Side-chain edits in a minibinder against a thioredoxin family protein

The starting design was a 91-residue minibinder that laid a loop and a helix against a thioredoxin family protein from Pseudomonadota. All structures and outcomes here were computed, with each design judged at its predicted interface, and none was measured.

Target: MTTRGWIGATVLMLAGAGLALGWLSSRPSAARDLMLLYVGAEDCAPCRSWQGTEAMTFRASPEFARIVYREVKAPTLRDVLKDEYWPDDLRTYRDRLGRGAGVPLWLVIADERIVQQSFGESQWRNSVLPKIRSLIR

Starting design: VIVIIHEIIQIILKRRIKSLLKQLKKQDGFYYLVDEDDEDDDYLYYYIEDMVKYYYPNSDNPIVKKLKKALKLKKISDIIFLIIVIIIIIA

Predicted structure:
């Protein structure tokens, strides 16, 4: 085994690692791991109002294409927190809600951390949407 | 006498808190995830307290500010009453 052969193999491995690290570093920052989680019920009039108006506008918006949008919906308000409506990967966020939450509820999640939690139909335009826009800039 | 005064204060504060909550629900458009008809008054006020703490931190909303004050006054009234009862028992 020659010293030149060993150096050449080492340089190739470091170059490969450098390219992989560069490619990972060129990925958008942790701010790109943005998720909006909607929680609501079908027997909730403010929830239906948002779903029929602002949600449609949001789904067509540029902001929607830049985040992951997830929904938790139940037929009744009483059942919203039941396991059957919560995928396994979202249950950690359900556990963080605590007491005092209402619907329609939005969780703005960055890097698996809740950075904004708000509920109430008026809070969509006043709080949630501005927060989303600030994070994608 | 003291018990009666405390109960009157609690009734007044409970009515004000419920009125402010009704105004807030109308203004902001929401339903609780907790069944309000379960009507154990202590659980409702704990849920309202947590709501204000975790979902309305540093809120400029006048209704929320009034609600925070009323919840604080209710808690202070309970503490003062407890202290008075303890003093009477020791004496």
């Amino acid at each position: 085994m020659t010293t030149r052969g060993w150096i050449g193999a080492t340089v190739l491995m470091l170059a490969g690692a450098g390219l992989a690290l560069g490619w990972l570093s060129s990925r958008p920052s942790a701010a790109r791991d943005l998720m909006l989680l909607y929680v609501g019920a079908e027997d909730c009039a403010p929830c239906r109002s948002w779903q029929g108006t602002e949600a449609m506008t949001f789904r067509a918006s540029p902001e929607f294409a830049r985040i992951v949008y997830r929904e938790v919906k139940a037929p009744t308000l009483r059942d919203v927190l039941k396991d059957e409506y919560w995928p396994d990967d979202l249950r950690t966020y359900r556990d963080r809600l605590g007491r005092g939450a209402g619907v329609p509820l939005w969780l703005v999640i960055a890097d698996e951390r809740i950075v904004q939690q708000s509920f109430g139909e008026s809070q969509w335009r006043n709080s949630v949407l501005p927060k989303i826009r600030s994070l994608i800039r | 006498v003291i018990v009666i005064i405390h109960e009157i204060i609690q009734i007044i504060l409970k009515r004000r808190i419920k009125s402010l909550l009704k105004q807030l629900k109308k203004q902001d458009g929401f339903y609780y995830l907790v069944d309000e008809d379960d009507e154990d008054d202590d659980y409702l006020y704990y849920y309202i307290e947590d709501m204000v703490k975790y979902y309305y931190p540093n809120s400029d909303n006048p209704i929320v500010k009034k609600l925070k004050k009323a919840l604080k006054l209710k808690k202070i009234s309970d503490i003062i009453f407890l202290i008075i009862v303890i003093i009477i028992i020791i004496a």

Binder D28, at the end of the first helix, and the loop residues G29, Y31 and L33 made backbone hydrogen bonds to target E121, S122, V103 and A101. From the binder's second helix, Y47 and D50 met target R99, while M51, Y55 and Y56 gathered around target F119.

Step 1. With G29->V and Y31->V, the predicted hold on the target was far looser than the starting design's. Binder G29 had hydrogen-bonded to the backbone of target E121, and binder Y31 had covered target C44, P46 and L77. The variant could not be placed reliably. Valine may have crowded the first position, underfilled the second, or both.

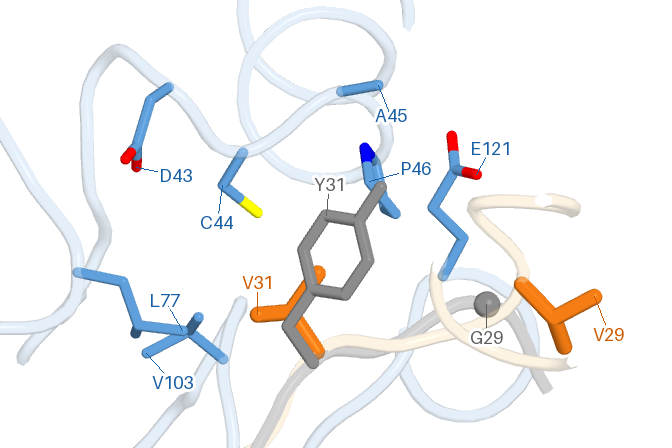
Binder edits G29->V and Y31->V near target C44, P46, L77 and E121, with old side chains gray, new ones orange and target residues blue. The close-ups each come from a single predicted structure, whose polar contacts are dashed; some don't hold up in repeat predictions, and the text doesn't count them.

Step 2. Following L33->F and Y56->F, predicted binding was reduced. The binder's loop leucine had nestled among target V80, L81 and A101 to V103. Phenylalanine kept these neighbours and added target L77 and L97, while binder F56 added target Q123 to its contact with F119. The extra contacts do not explain the decline, though a rigid ring may have fitted less comfortably than leucine.

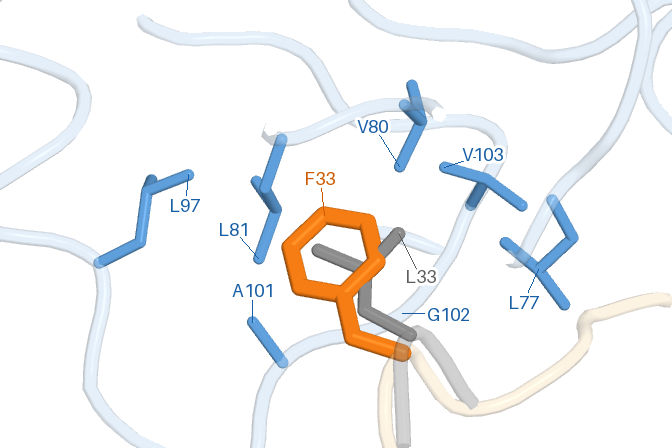
Binder edit L33->F among target L77, V80, L81 and L97.

Step 3. The edits D50->N and Y55->L brought a steep decline in modelled binding. Binder D50 had formed a salt bridge with target R99. Binder Y55 had rested on target G100, A101, Q117 and F119 and hydrogen-bonded to the backbone of L97. With both the charge and the ring gone, no dependable placement emerged.

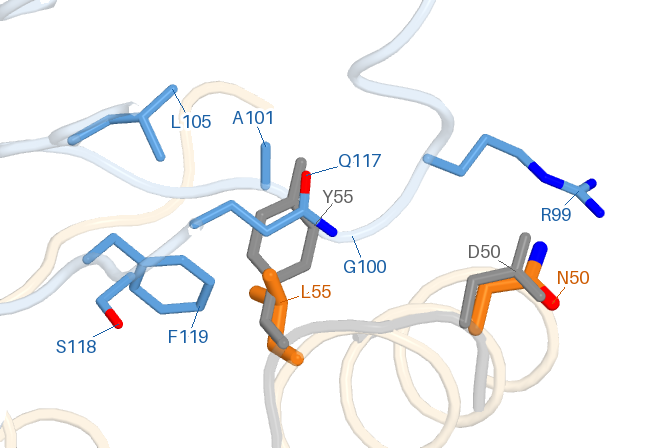
Binder edits D50->N and Y55->L, overlaid on the earlier design's pose, near target R99, Q117 and F119.

Step 4. D28->S gave a worse predicted binder. Serine retained the backbone bonds to target E121 and S122 and the further hydrogen bond to S122, while binder Y55 switched its hydrogen bond from target L97 to G98. The local contacts leave the loss unexplained, but this lone edit pointed to a preference for aspartate over serine.

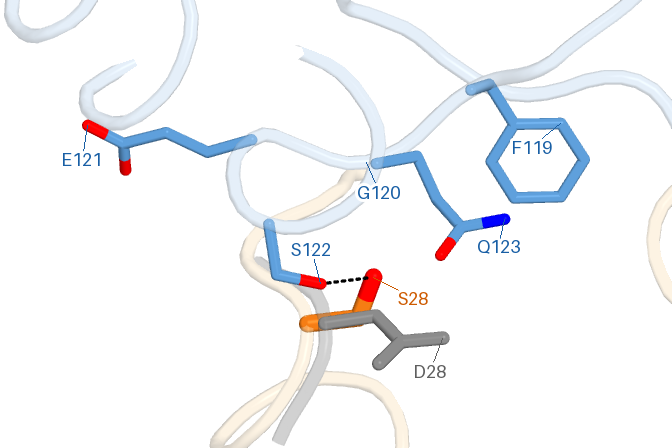
Binder edit D28->S beside target E121 and S122.

Step 5. Against the best design so far, Y54->Q with Y55->I was computed to bind much more weakly. Binder Y54 had bonded to target Q117 through its backbone, which glutamine could in principle also do, but the variant had no trustworthy pose. Losing the ring at binder position 55 was a plausible cause, although not an isolated one.

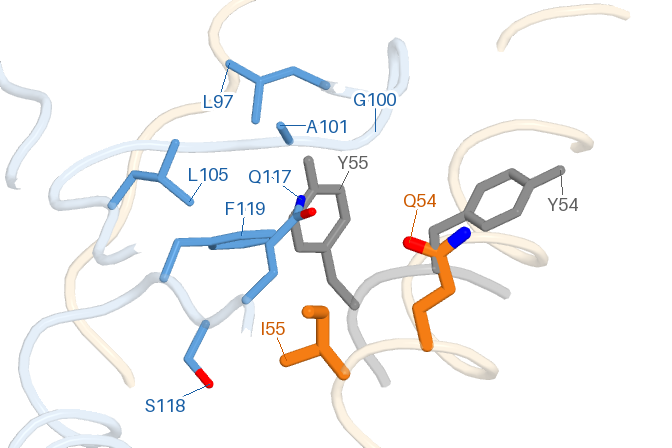
Binder edits Y54->Q and Y55->I near target Q117 and F119.

Step 6. G29->V and Y32->W were predicted to reduce binding greatly. Binder Y32 had only grazed target L77 and G100 to G102, and the new complex was too uncertain to read. Valine at binder position 29 had now appeared in two such variants, suggesting that the loop needed glycine's small size or flexibility, though tryptophan's bulk could also have interfered.

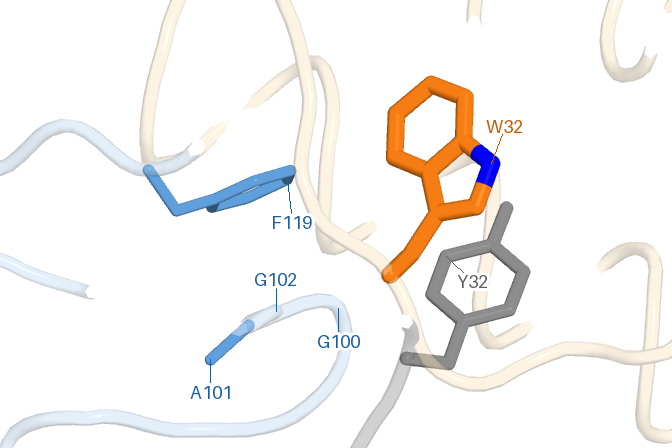
Binder edit Y32->W, overlaid on the earlier design's pose, near target G100 to G102 and F119.

Step 7. With Y47->E and D50->N, the modelled hold was neither firmer nor looser. Binder E47 only brushed target R99, on which the tyrosine had leaned, and binder N50 stayed against R99 without a salt bridge. The bridge therefore seemed dispensable, making Y55->L the likelier cause in step 3. The starting design remained the best so far.

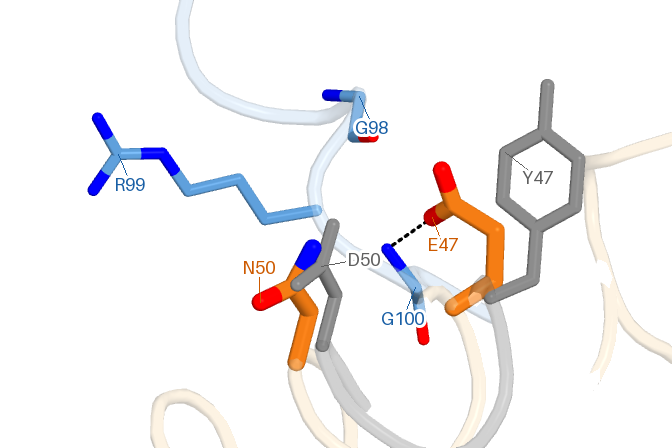
Binder edits Y47->E and D50->N near target R99 and G100.

Step 8. Following Q27->A and D50->F, predicted binding was essentially unaltered. Binder position 27 merely skimmed target S122 before and after. Binder F50 gave up the salt bridge to target R99 and lay against G98, again suggesting that this charge pair mattered little. Neither edit was kept.

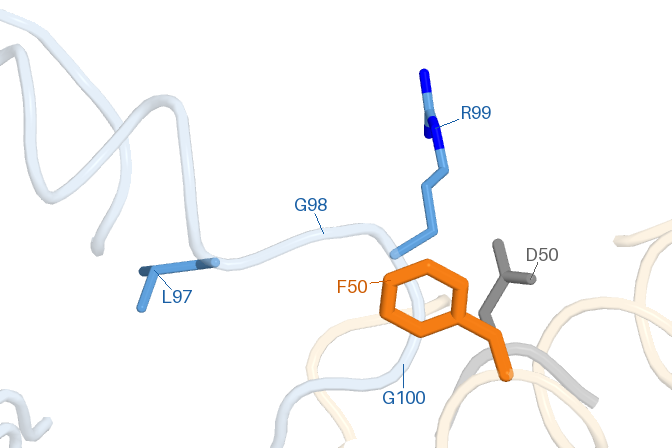
Binder edit D50->F near target G98 and R99.

Step 9. The edit Y55->E produced a large drop in predicted binding. A ring that had covered target G100, A101, Q117 and F119 became a carboxylate, and the binder no longer had a credible pose. Burying a charge against this largely nonpolar surface would be costly, and the single edit showed how sensitive the position was.

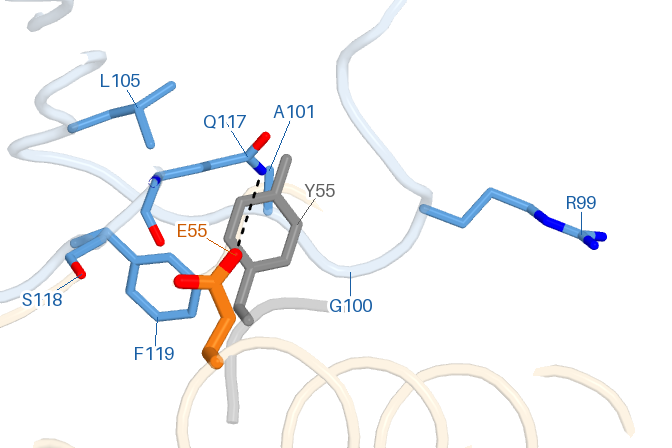
Binder edit Y55->E near target G100, A101, Q117 and F119.

Step 10. D41->E with Y55->F gave a better predicted binder. Binder position 41 had no lasting target contact either way. Binder F55 kept the tyrosine's packing but lacked the hydroxyl for bonding to target L97, so the ring appeared to be what counted. Elsewhere, binder Y47 gained packing on target G100 and a hydrogen bond to the A101 backbone, and binder D35 paired with target R78. Neither edit could take sole credit, and both were carried forward.

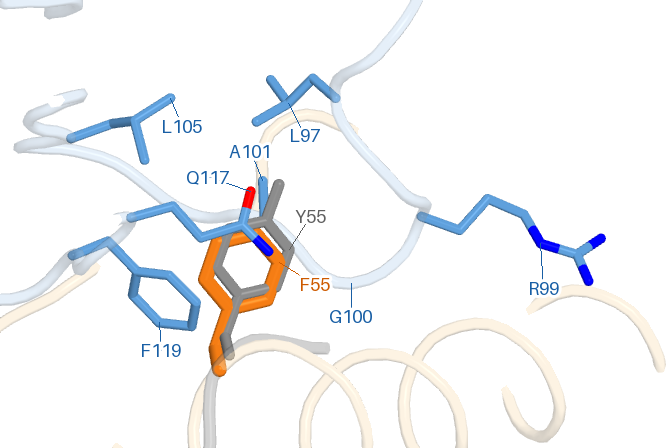
Binder edit Y55->F near target L97, G100, Q117 and F119.

Step 11. Compared with that new best design, Y32->L was computed to bind more strongly. Where the binder's loop tyrosine had made only glancing contacts, leucine settled against target F119. The smaller nonpolar side chain probably fitted better beside that ring, and the edit was kept.

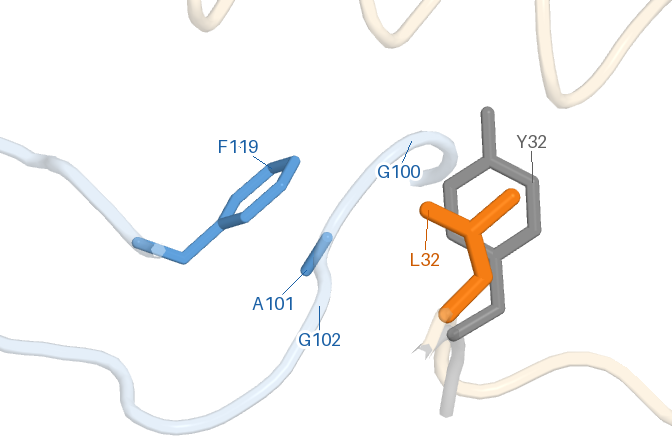
Binder edit Y32->L near target G102 and F119.

Step 12. Y47->I and F55->L were predicted to weaken binding sharply. Binder I47 kept target R99 but lost G100 and A101. Binder L55 left target G100, A101 and Q117 for S118 and Q123, retaining only F119. Binder D50 and Y54 also lost their links to the target, as though the helix had slipped without its rings.

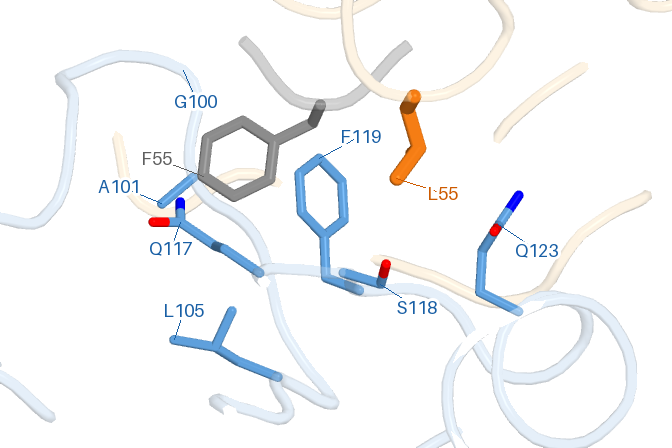
Binder edit F55->L near target Q117, S118, F119 and Q123.

Step 13. With Y46->E, the predicted hold was about as firm as before. The binder's helical tyrosine had scarcely reached target R99, whereas glutamate formed a salt bridge with it. Such pairs often gain little because water solvates both charges well. The edit was not kept.

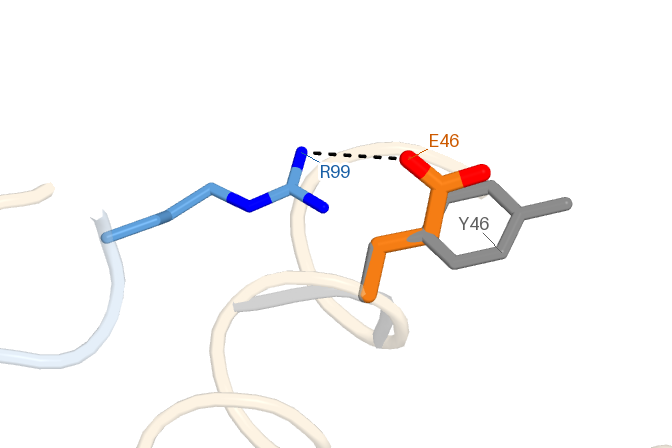
Binder edit Y46->E beside target R99.

Step 14. Following Y47->W and F55->V, modelled binding was greatly reduced. Binder W47 preserved the tyrosine's contacts with target R99 to A101, but binder V55 reached only target F119, and binder L33, Y54 and Y56 each lost a contact. The likeliest reading was that valine was too short to replace the ring.

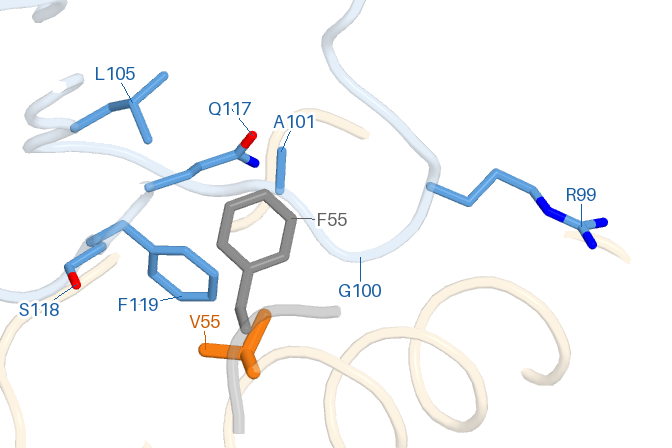
Binder edit F55->V near target G100, A101, Q117 and F119.

Step 15. The edit D42->E brought no appreciable change in predicted binding. It lengthened an acidic side chain in the binder's second helix that had no steady target contact in either form. It was not carried forward.

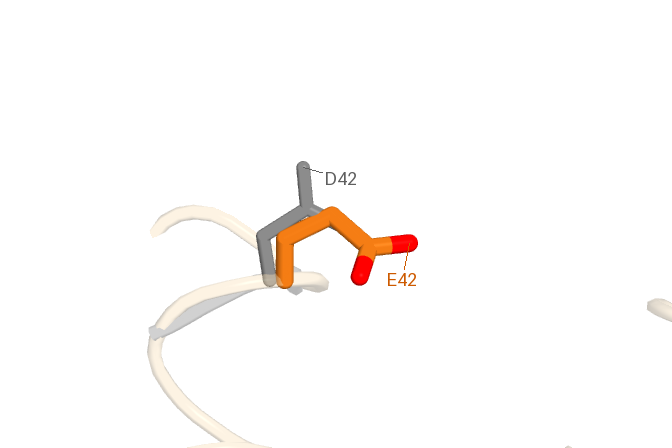
Binder edit D42->E, with no target residue close enough to draw.

Step 16. V1->G with D38->S gave a better predicted binder. Both positions lay in binder loops and made no persistent contact with the target before or after, so the interface offers no explanation. Both edits entered the best design so far.

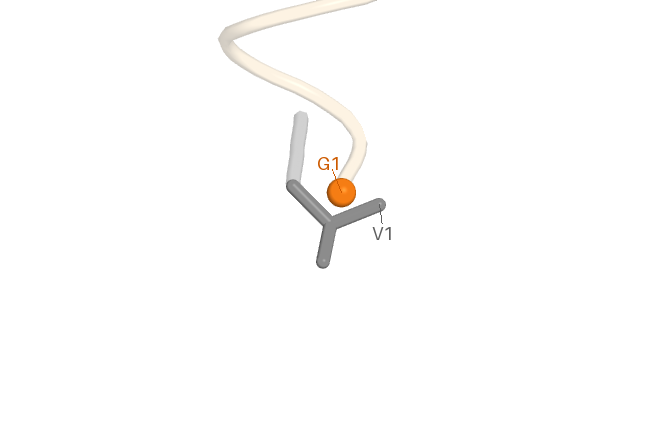
Binder edit V1->G, with no target residue near enough to show.

Step 17. Against that design, Y31->A with Y56->D was computed to be far weaker. Binder A31 kept the backbone bond to target V103 but uncovered C44, P46 and L77. Binder D56, replacing a tyrosine that by then hardly touched the target, bonded to target S122, while binder D28 lost its bonds to target E121 and S122. Lost ring packing and competition for that serine could both have contributed.

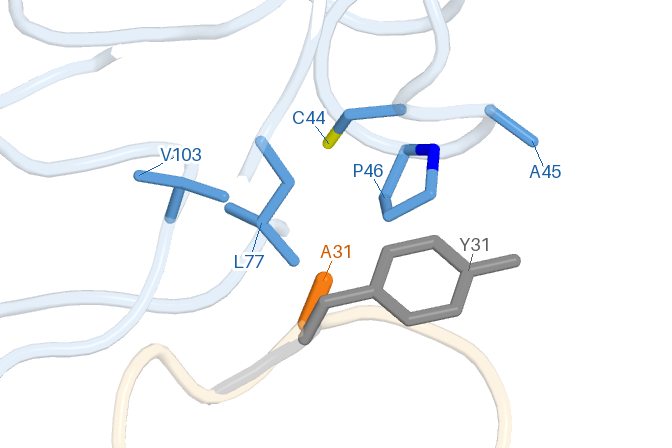
Binder edit Y31->A near target C44, P46 and L77.

Step 18. F30->Q and Y56->M were predicted to reduce binding. Binder F30 had lain on target F119 and G120, but glutamine went to target L77 and V103 as the pose shifted. Binder M56 packed against target F119 and Q123, while binder G29 lost its bond to target E121 and binder Y31 left target C44. The phenylalanine may have helped keep the loop in register.

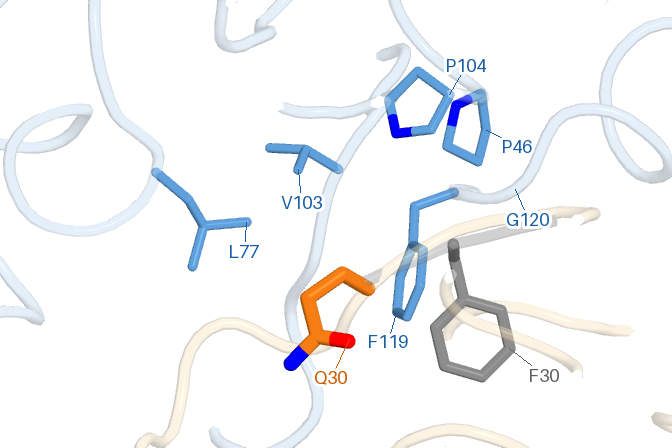
Binder edit F30->Q near target L77, V103, F119 and G120.

Step 19. With F30->V and L33->Y, the predicted hold was much looser. Binder V30 kept target F119 but lost G120. Binder Y33 touched only target L77, giving up leucine's hydrophobic niche and its backbone bond to target A101. As in step 2, a ring may have suited this niche poorly, though neither step tested it alone.

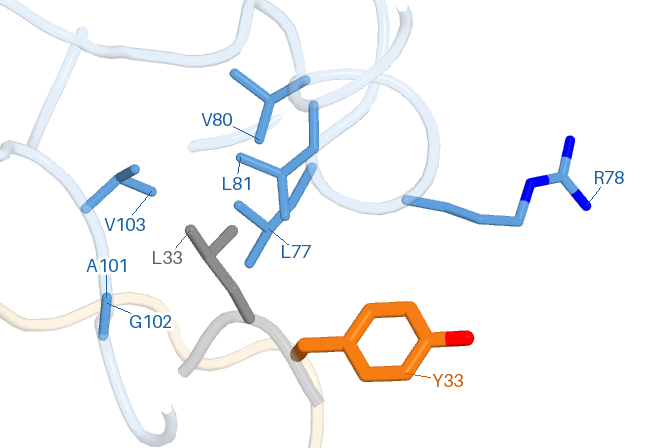
Binder edit L33->Y near target L77, V80, L81 and A101.

The best design overall came from step 16 and carried V1->G, Y32->L, D38->S, D41->E and Y55->F. It was predicted to bind far better than the start, with a confidently modelled interface.

Final design: GIVIIHEIIQIILKRRIKSLLKQLKKQDGFYLLVDEDSEDEDYLYYYIEDMVKYFYPNSDNPIVKKLKKALKLKKISDIIFLIIVIIIIIA

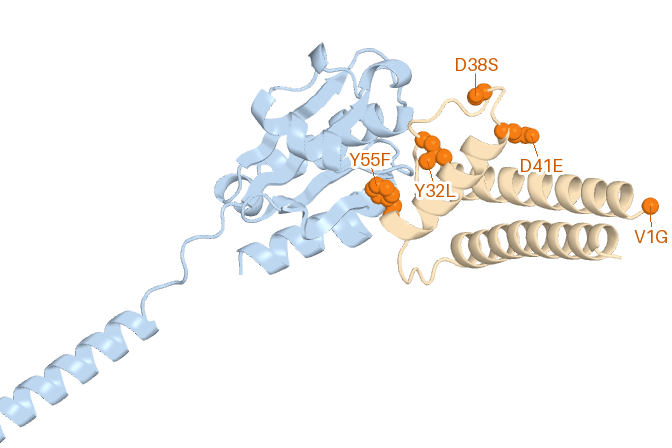
The final complex, with the target pale blue, the binder pale orange and side chains differing from the start as orange spheres.

For this target, the predictions favored a binder loop that bonded to the backbone of target A101, V103, E121 and S122, with nonpolar side chains alongside. On the binder, that meant aspartate at 28, leucine at 32 against target F119, and an aromatic ring at 55 over target G100, A101, Q117 and F119, with phenylalanine in the best design. Paired edits also supported keeping binder G29, F30, Y31 over target C44 and P46, and L33 beside target V80 and L81. The predictions argued against charged or aliphatic residues at binder position 55 and, less firmly, against valine at 29, loss of the rings at 30 and 31, or a ring at 33. Adding or removing salt bridges to target R99 made little predicted difference.